User: The target is a glutaredoxin domain-containing protein from Planococcus antarcticus.

Target sequence: MKISVYTQTGCGPCKLFKMWLRVEEILYEEKNISENKDYLEEFLAFKAKGVPFTLIEEEGHQTQYVGATSTLKNELRRRKEAKQPKL

Starting nanobody, numbered sequentially: QVQLQESGGGLVQAGGSLRLSCAASGRTFSIDIMGWYRQAPGKERELVATIDRGGVTEYADSVRGRFTIARDNAKNTVYLQMNSLNPEDTAVYYCNAQILNPREDVYDFYWGQGTQVTVSS

The predicted pose of the binder on its target:
């Protein structure tokens, strides 16, 4: 499972979401669109309406989430739990 | 909803100056950040400058010291003063507005249609 989070400098929701990901021990790649024009172009190509914008890639499938919503956070926890070894 | 209209683009000689304007309409009281982005032919769109409601600014390194962003909250307008222009500044310049959506914990982005700036050598 690969998680990419598109962010920008000065984005409060982005900062809080990154902190939440760190606390939950969820590995992700930050793609700051303020600092890298390639990331800005990728972000615009998705036609995402804002930041943070999260891309989850797993088993050849791609799922997109806009914002640090409870729906996204619940899904990330569910996927993290499914990856753990059996009891 | 917010709509953005850029103006002030055109042709200018290298070393010259130009001032861009972007007027916002609609729910303008919600706008937190305004800014300018640009896209040269065959290249990626890139950040030029931003300004928040409190007047805090950020600039791309390539324009720092030459460009100045300013905001008139009463007119819901952002300006980009571009000095010491060179041919590498040739691009379509896009106005951007960002509105915090606390329900979804997201900054929603709004874009203008763009205005062409051409700097001849």
């Amino acid at each position: 499972m690969k998680i990419s989070v598109y962010t920008q400098t000065g984005c409060g929701p982005c900062k809080l979401f990154k902190m939440w990901l760190r606390v939950e021990e969820i590995l992700y790649e930050e793609k700051n669109i303020s600092e890298n024009k390639d990331y800005l172009e990728e972000f615009l190509a998705f036609k995402a309406k804002g930041v943070p914008f999260t891309l989850i890639e797993e088993e050849g499938h791609q799922t997109q989430y806009v914002g640090a919503t409870s729906t996204l956070k619940n899904e990330l926890r569910r996927r993290k739990e499914a990856k753990q070894p059996k009891l | 909803q917010v709509q953005l209209q850029e103006s002030g683009g055109g042709l200018v000689q290298a070393g010259g100056s130009l001032r861009l304007s972007c007027a916002a309409s609609g729910r303008t009281f919600s706008i937190d950040i305004m800014g300018w982005y640009r896209q040269a032919p065959g290249k990626e769109r890139e950040l030029v400058a931003t300004i928040d409601r409190g007047g805090v600014t950020e600039y791309a390194d390539s324009v720092r010291g030459r460009f100045t962003i300013a905001r008139d909250n009463a007119k819901n307008t952002v300006y980009l003063q571009m000095n010491s222009l060179n041919p590498e500044d040739t691009a379509v310049y896009y106005c951007n507005a960002q509105i915090l959506n606390p329900r979804e914990d997201v900054y929603d982005f709004y874009w203008g249609q763009g205005t062409q700036v051409t700097v001849s050598s």

Model: Every structure and binding outcome discussed here is computed rather than measured.

User: What does N101G/V106I/F109I do in the binder's CDR3?

Model: Asn101 grazes target Lys49, and Val106 rests on target Gly50, Val51 and Gly67. Phe109 contacts target Gln8, Ile33, Phe43, Gly50 and Val51. Predicted binding is essentially unchanged, so the starting design remains the current lead. Ile106 reaches target Lys49 and Val66, but Ile109 covers less surface and binder Glu104 loses its salt bridge and backbone hydrogen bond. These effects may cancel.

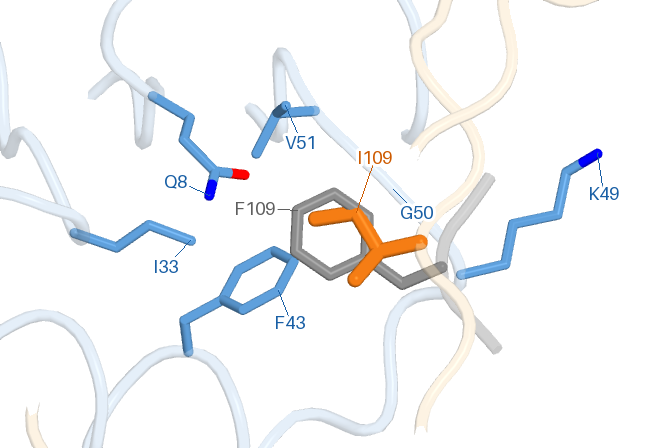
F109I beside target Ile33, Phe43 and Val51, with the old side chain gray, the new one orange and target residues blue. Each close-up shows one of several predicted models, with close polar atoms joined by dashes; some don't hold up in repeat predictions, and the text doesn't count them.

User: And E58Y/V106N/Y107I?

Model: Glu58, in CDR2, brushes target Thr9. Next to Val106, Tyr107 lies against target Cys11 and Pro13, and its backbone bonds to target Val51. The result is a predicted loss. Ile107 keeps those contacts, but Asn106 retains only target Gly67, and both salt bridges to target Lys49 disappear. Polar asparagine may suit this nonpolar patch poorly.

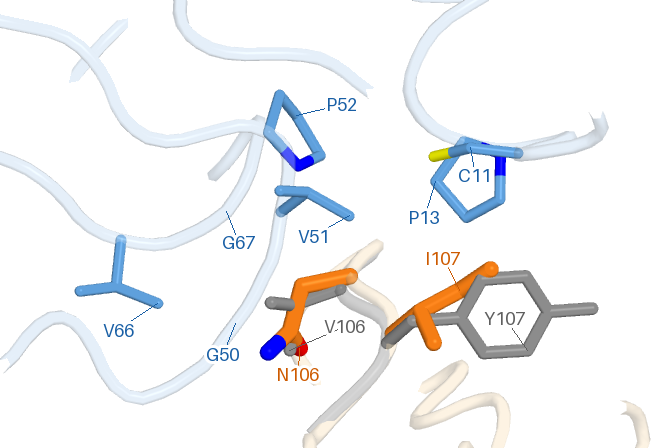
Y107I and V106N near target Cys11, Pro13, Val51 and Gly67.

User: What about Y107A alone?

Model: This removes the ring lying on target Cys11 and Pro13. It is expected to enhance affinity, and the variant becomes the current lead. Ala107 keeps the backbone bond, while binder Ile33 meets target Gly10 and binder Tyr37 hydrogen-bonds to target Gln8. A smaller side chain probably lets the surrounding surfaces settle together.

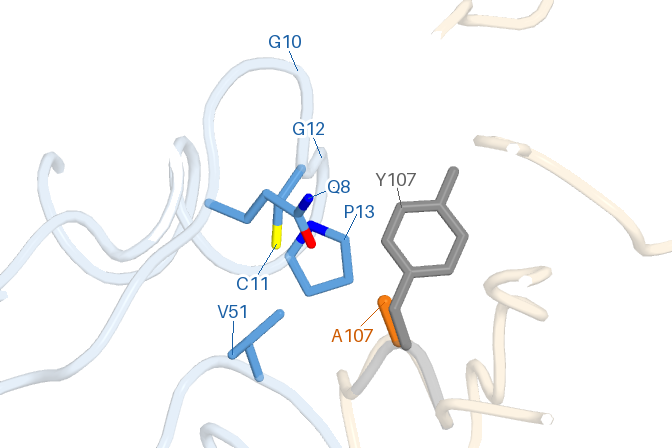
Y107A beside target Cys11, Pro13 and Val51.

User: How does A107Y/D108G/F109Y fare?

Model: Ala107 holds target Val51 through its backbone, Asp108 pairs with target Lys49, and Phe109 sits against target Ile33, Phe43 and Val51. The predicted loss is large, with no reliable placement of the binder. Restored bulk, a more flexible backbone and a hydroxyl in an oily site are all possible causes.

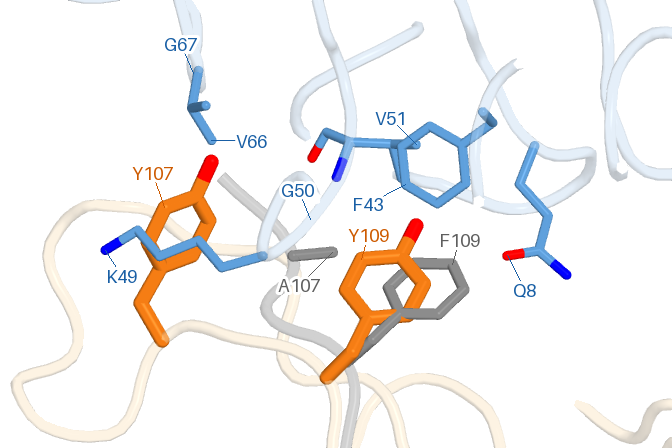
F109Y and A107Y overlaid on the earlier pose, near target Phe43, Lys49 and Val51.

User: What happens with I33V/L100N/D105L?

Model: Binder Ile33, in CDR1, touches target Gly10. In CDR3, Leu100 rests on target Pro13, and Asp105 contacts target Ala68, including a backbone bond. Predicted binding is sharply reduced. The replacements keep those contacts, and only binder Glu104's bond to target Ala68 goes, so the contacts hardly explain a drop this large.

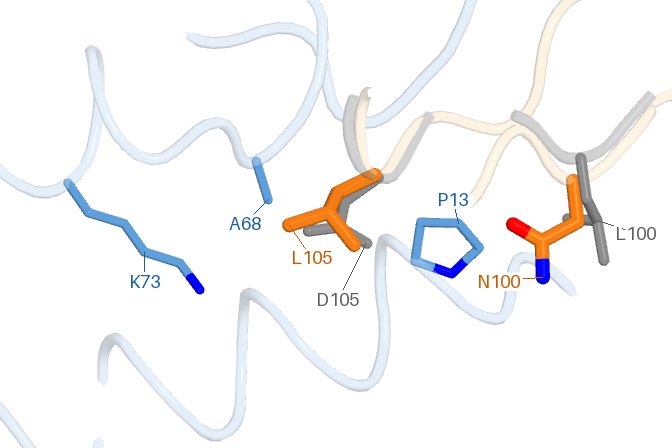
D105L and L100N near target Pro13 and Ala68.

User: And T50H/E58D/L100S?

Model: In CDR2, Thr50 skims target Gln8 and Glu58 rests on target Thr9, while Leu100 covers target Pro13. These changes are predicted to impair binding. His50 gains a hydrogen bond to target Gln8, but the shorter Asp58 and Ser100 hardly reach their partners. The lost packing may outweigh the new bond.

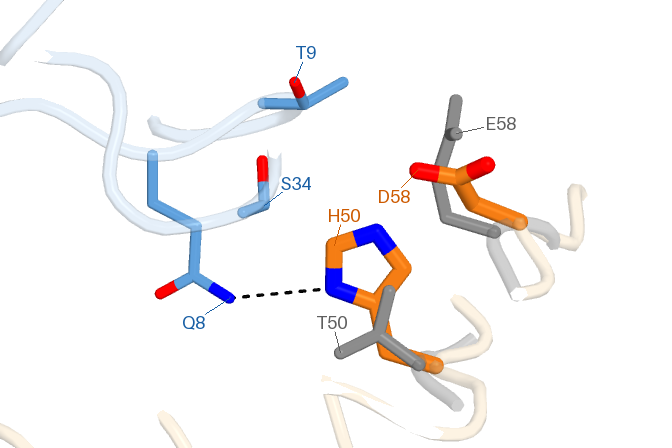
T50H and E58D near target Gln8, Thr9 and Ser34.

User: What comes of D105G/D108M?

Model: Asp105 lies against target Ala68, and Asp108 forms a salt bridge with target Lys49. The pair gives a predicted gain and joins Ala107 in the current lead. Gly105 keeps the backbone bond, and Met108 lies along the lysine, although neither it nor binder Glu104 now makes a salt bridge there. Glycine may ease the loop's turn, or methionine may suit the lysine's hydrocarbon stem; their contributions cannot be separated.

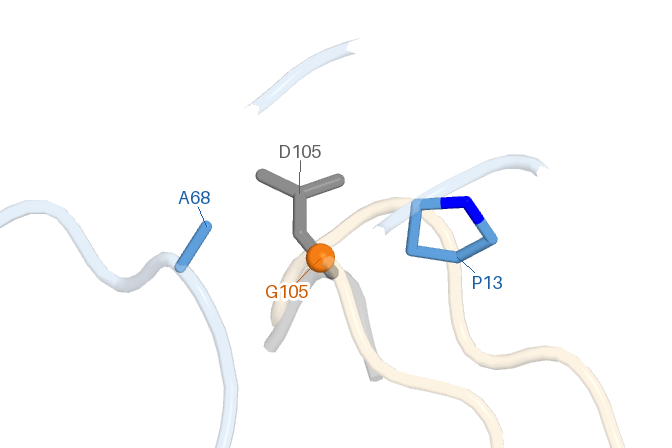
D105G near target Pro13 and Ala68.

User: What does L100W/V106A do?

Model: Leu100 contacts target Pro13, and Val106 now sits on target Gly50 and Gly67. The combination is expected to reduce affinity. Trp100 still meets the proline, but Ala106 makes only glancing contacts. Alanine may be too small to fill valine's place.

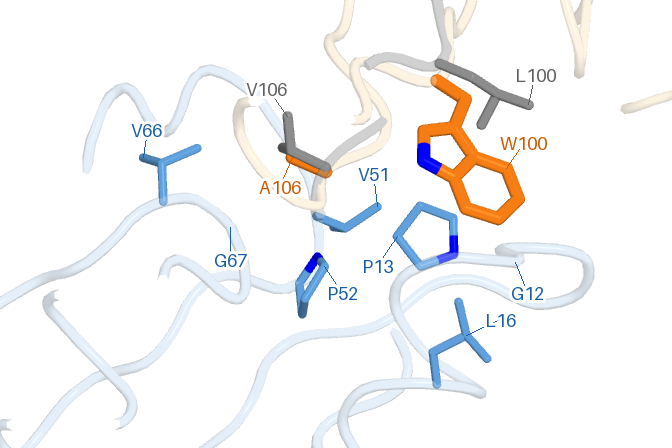
V106A and L100W near target Pro13, Val51 and Gly67.

User: How about D32Y/L100V?

Model: Asp32, in CDR1, just reaches target Gly10, and Leu100 is on target Pro13. A large predicted loss follows. Tyr32 finds no stable partner, Val100 still touches the proline, and binder Tyr37 loses its bond to target Gln8. These modest shifts leave the size of the loss unexplained.

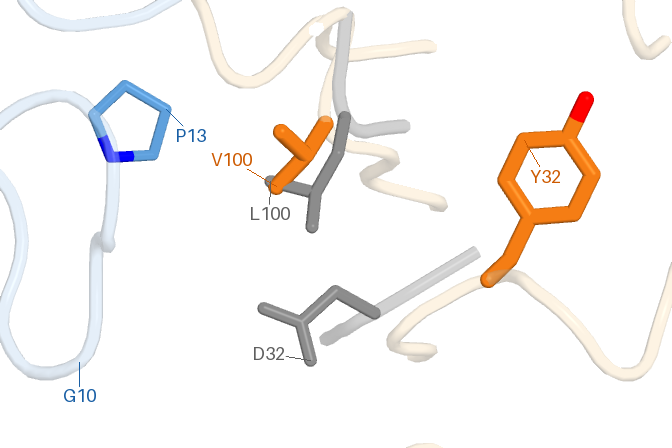
L100V and D32Y near target Gly10 and Pro13.

User: And Q98L by itself?

Model: Gln98, in CDR3, hydrogen-bonds to target Gln8. Predicted binding stays about level, and the current lead is kept. Leu98 only brushes target Gln8 and Val51, which suggests that the hydrogen bond adds little overall.

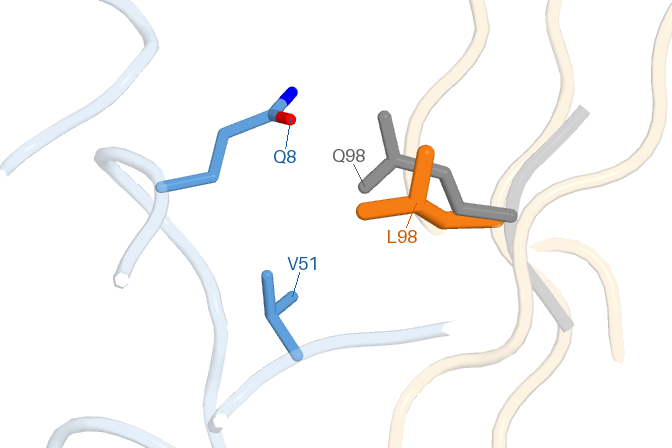
Q98L beside target Gln8 and Val51.

User: What does V106M do?

Model: Val106 sits over target Gly50 and Gly67. Replacing it is predicted to impair binding, even though Met106 also reaches target Lys49 and Val66. Isoleucine made the same contacts in a neutral round, so a side chain branched near the backbone may hold this strand-like stretch better than flexible methionine does.

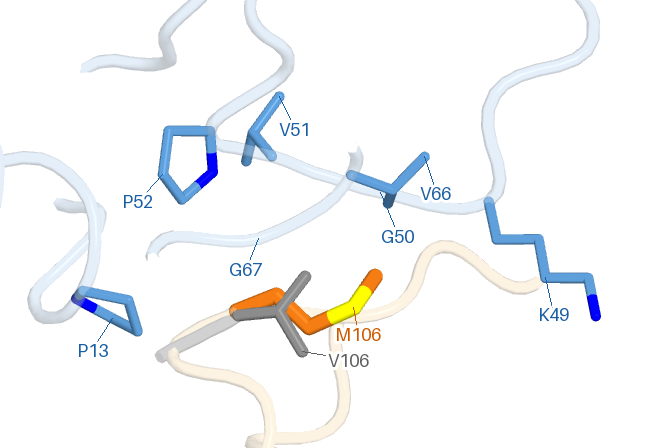
V106M among target Lys49, Gly50, Val66 and Gly67.

User: What about E104D/F109M?

Model: Glu104, in CDR3, has a backbone bond to target Ala68, and Phe109 contacts target Ile33, Phe43, Gly50 and Val51. Predicted binding is reduced. Asp104 keeps the bond, while Met109 gives up target Ile33 and Gly50. Thinner packing could contribute, but neither change is tested alone.

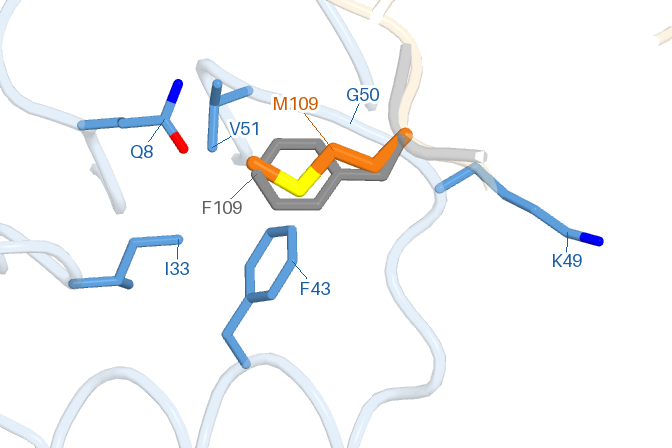
F109M near target Ile33, Phe43 and Val51.

User: And G105E/A107Y/F109D?

Model: The backbones of Gly105 and Ala107 bond to target Ala68 and Val51, and Phe109 occupies the oily patch at target Phe43. This set is expected to reduce affinity greatly. Glu105 gains a salt bridge to target Lys73, Tyr107 touches target Cys11, and Asp109 hydrogen-bonds to target Gln8 but loses the ring's packing. A charge in that patch is probably costly, as may be the bulk at binder position 107.

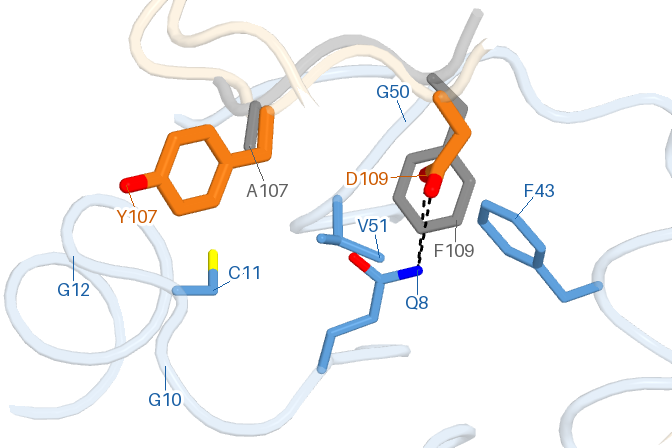
F109D and A107Y near target Gln8, Cys11 and Phe43.

User: How does Q98L/L100W/F109M fare?

Model: Gln98 bonds to target Gln8, Leu100 touches only target Pro13, and Phe109 lies in the patch around target Phe43. Predicted binding is improved, and all three changes enter the current lead. Trp100 spreads across target Gly10, Cys11, Gly12 and Pro13, Leu98 rests against target Gln8, and Met109 holds target Phe43 and Val51. Binder Ala107 also reaches the proline, though binder Tyr37 and Glu104 lose their hydrogen bonds. Each change appeared earlier without a gain, so the benefit seems to depend on context, perhaps on neighbours that let tryptophan cover the whole loop.

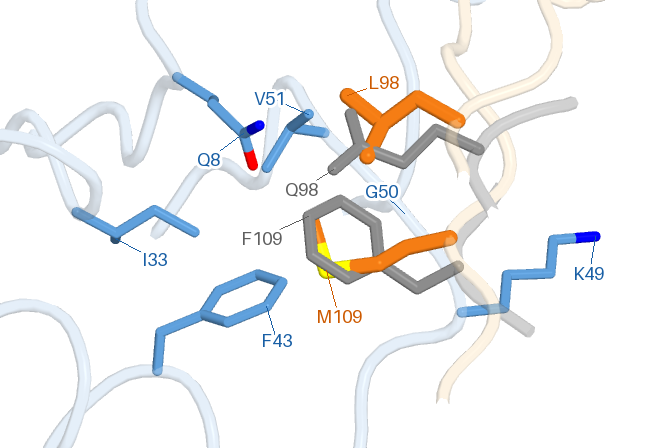
F109M and Q98L near target Gln8, Phe43 and Val51.

User: What happens with L98M/G105E/A107I?

Model: Leu98 contacts target Gln8, Gly105 bonds to target Ala68, and Ala107 sits by target Pro13. The outcome is a steep predicted loss. Met98 keeps its contact, and Glu105 pairs with target Lys73. Ile107 reaches target Cys11, while binder Trp100 loses target Gly10 and Cys11, suggesting that isoleucine crowds the tryptophan out.

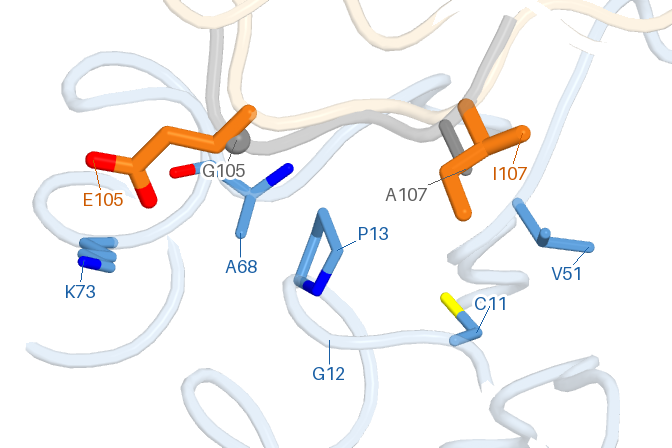
A107I and G105E near target Cys11, Pro13, Ala68 and Lys73.

User: And N96I?

Model: Asn96, at the base of CDR3, only grazes target Gln8. The change is predicted to impair binding severely, and no dependable pose emerges. So faint a contact cannot explain this; the asparagine may support the loop's shape.

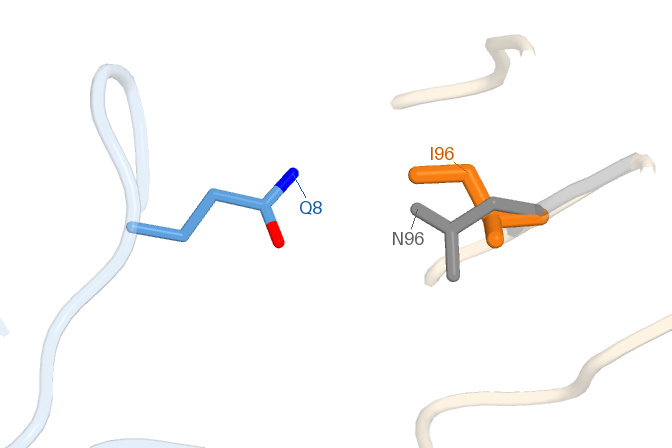
N96I overlaid on the earlier pose, beside target Gln8.

User: What about I33F/G105R/A107V?

Model: Binder Ile33 touches target Gly10, Gly105 bonds to target Ala68, and Ala107 contacts target Pro13 and Val51. Predicted binding is greatly reduced, and the complex has no well-defined arrangement. All three side chains grow, so crowding is plausible, though no single change can be blamed.

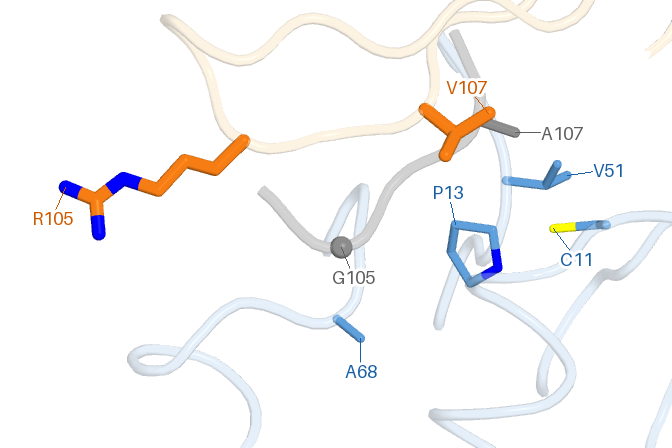
A107V and G105R near target Cys11, Pro13, Val51 and Ala68.

User: Which design is best overall, and what does this target want?

Model: The best carries Q98L/L100W/D105G/Y107A/D108M/F109M. Its modelled interface is confident, and its predicted binding is far better than the starting design's.

Final sequence: QVQLQESGGGLVQAGGSLRLSCAASGRTFSIDIMGWYRQAPGKERELVATIDRGGVTEYADSVRGRFTIARDNAKNTVYLQMNSLNPEDTAVYYCNALIWNPREGVAMMYWGQGTQVTVSS

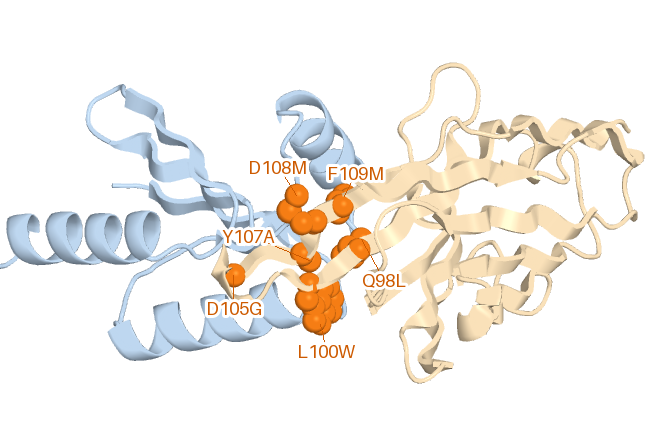
The final complex, with the target pale blue, the binder pale orange and side chains that differ from the start as orange spheres.

The predictions favor a CDR3 anchored through its backbone, with binder positions 105, 107 and 109 bonding to target Ala68, Val51 and Lys49. On the binder, they favor glycine at 105, alanine at 107 and a branched nonpolar residue such as valine at 106. Position 109 suits a hydrophobic side chain against target Phe43 and Val51, and methionine at 108 can stand in for a salt bridge to target Lys49. Trp100 covers target Gly10 to Pro13 when accompanied by Leu98 and Met109. Framework residues Tyr37, Glu44, Arg45, Glu46, Leu47 and Trp111, never varied, complete the interface along target Ser34 to Leu44.

The predictions argue against bulk at binder position 107, methionine at 106 and isoleucine in place of Asn96. Less certainly, since these come only in combinations, they disfavor long side chains at 105, small or polar ones at 100 and 106, and polar groups at 109. An extra salt bridge or hydrogen bond appears not to make up for poor fit.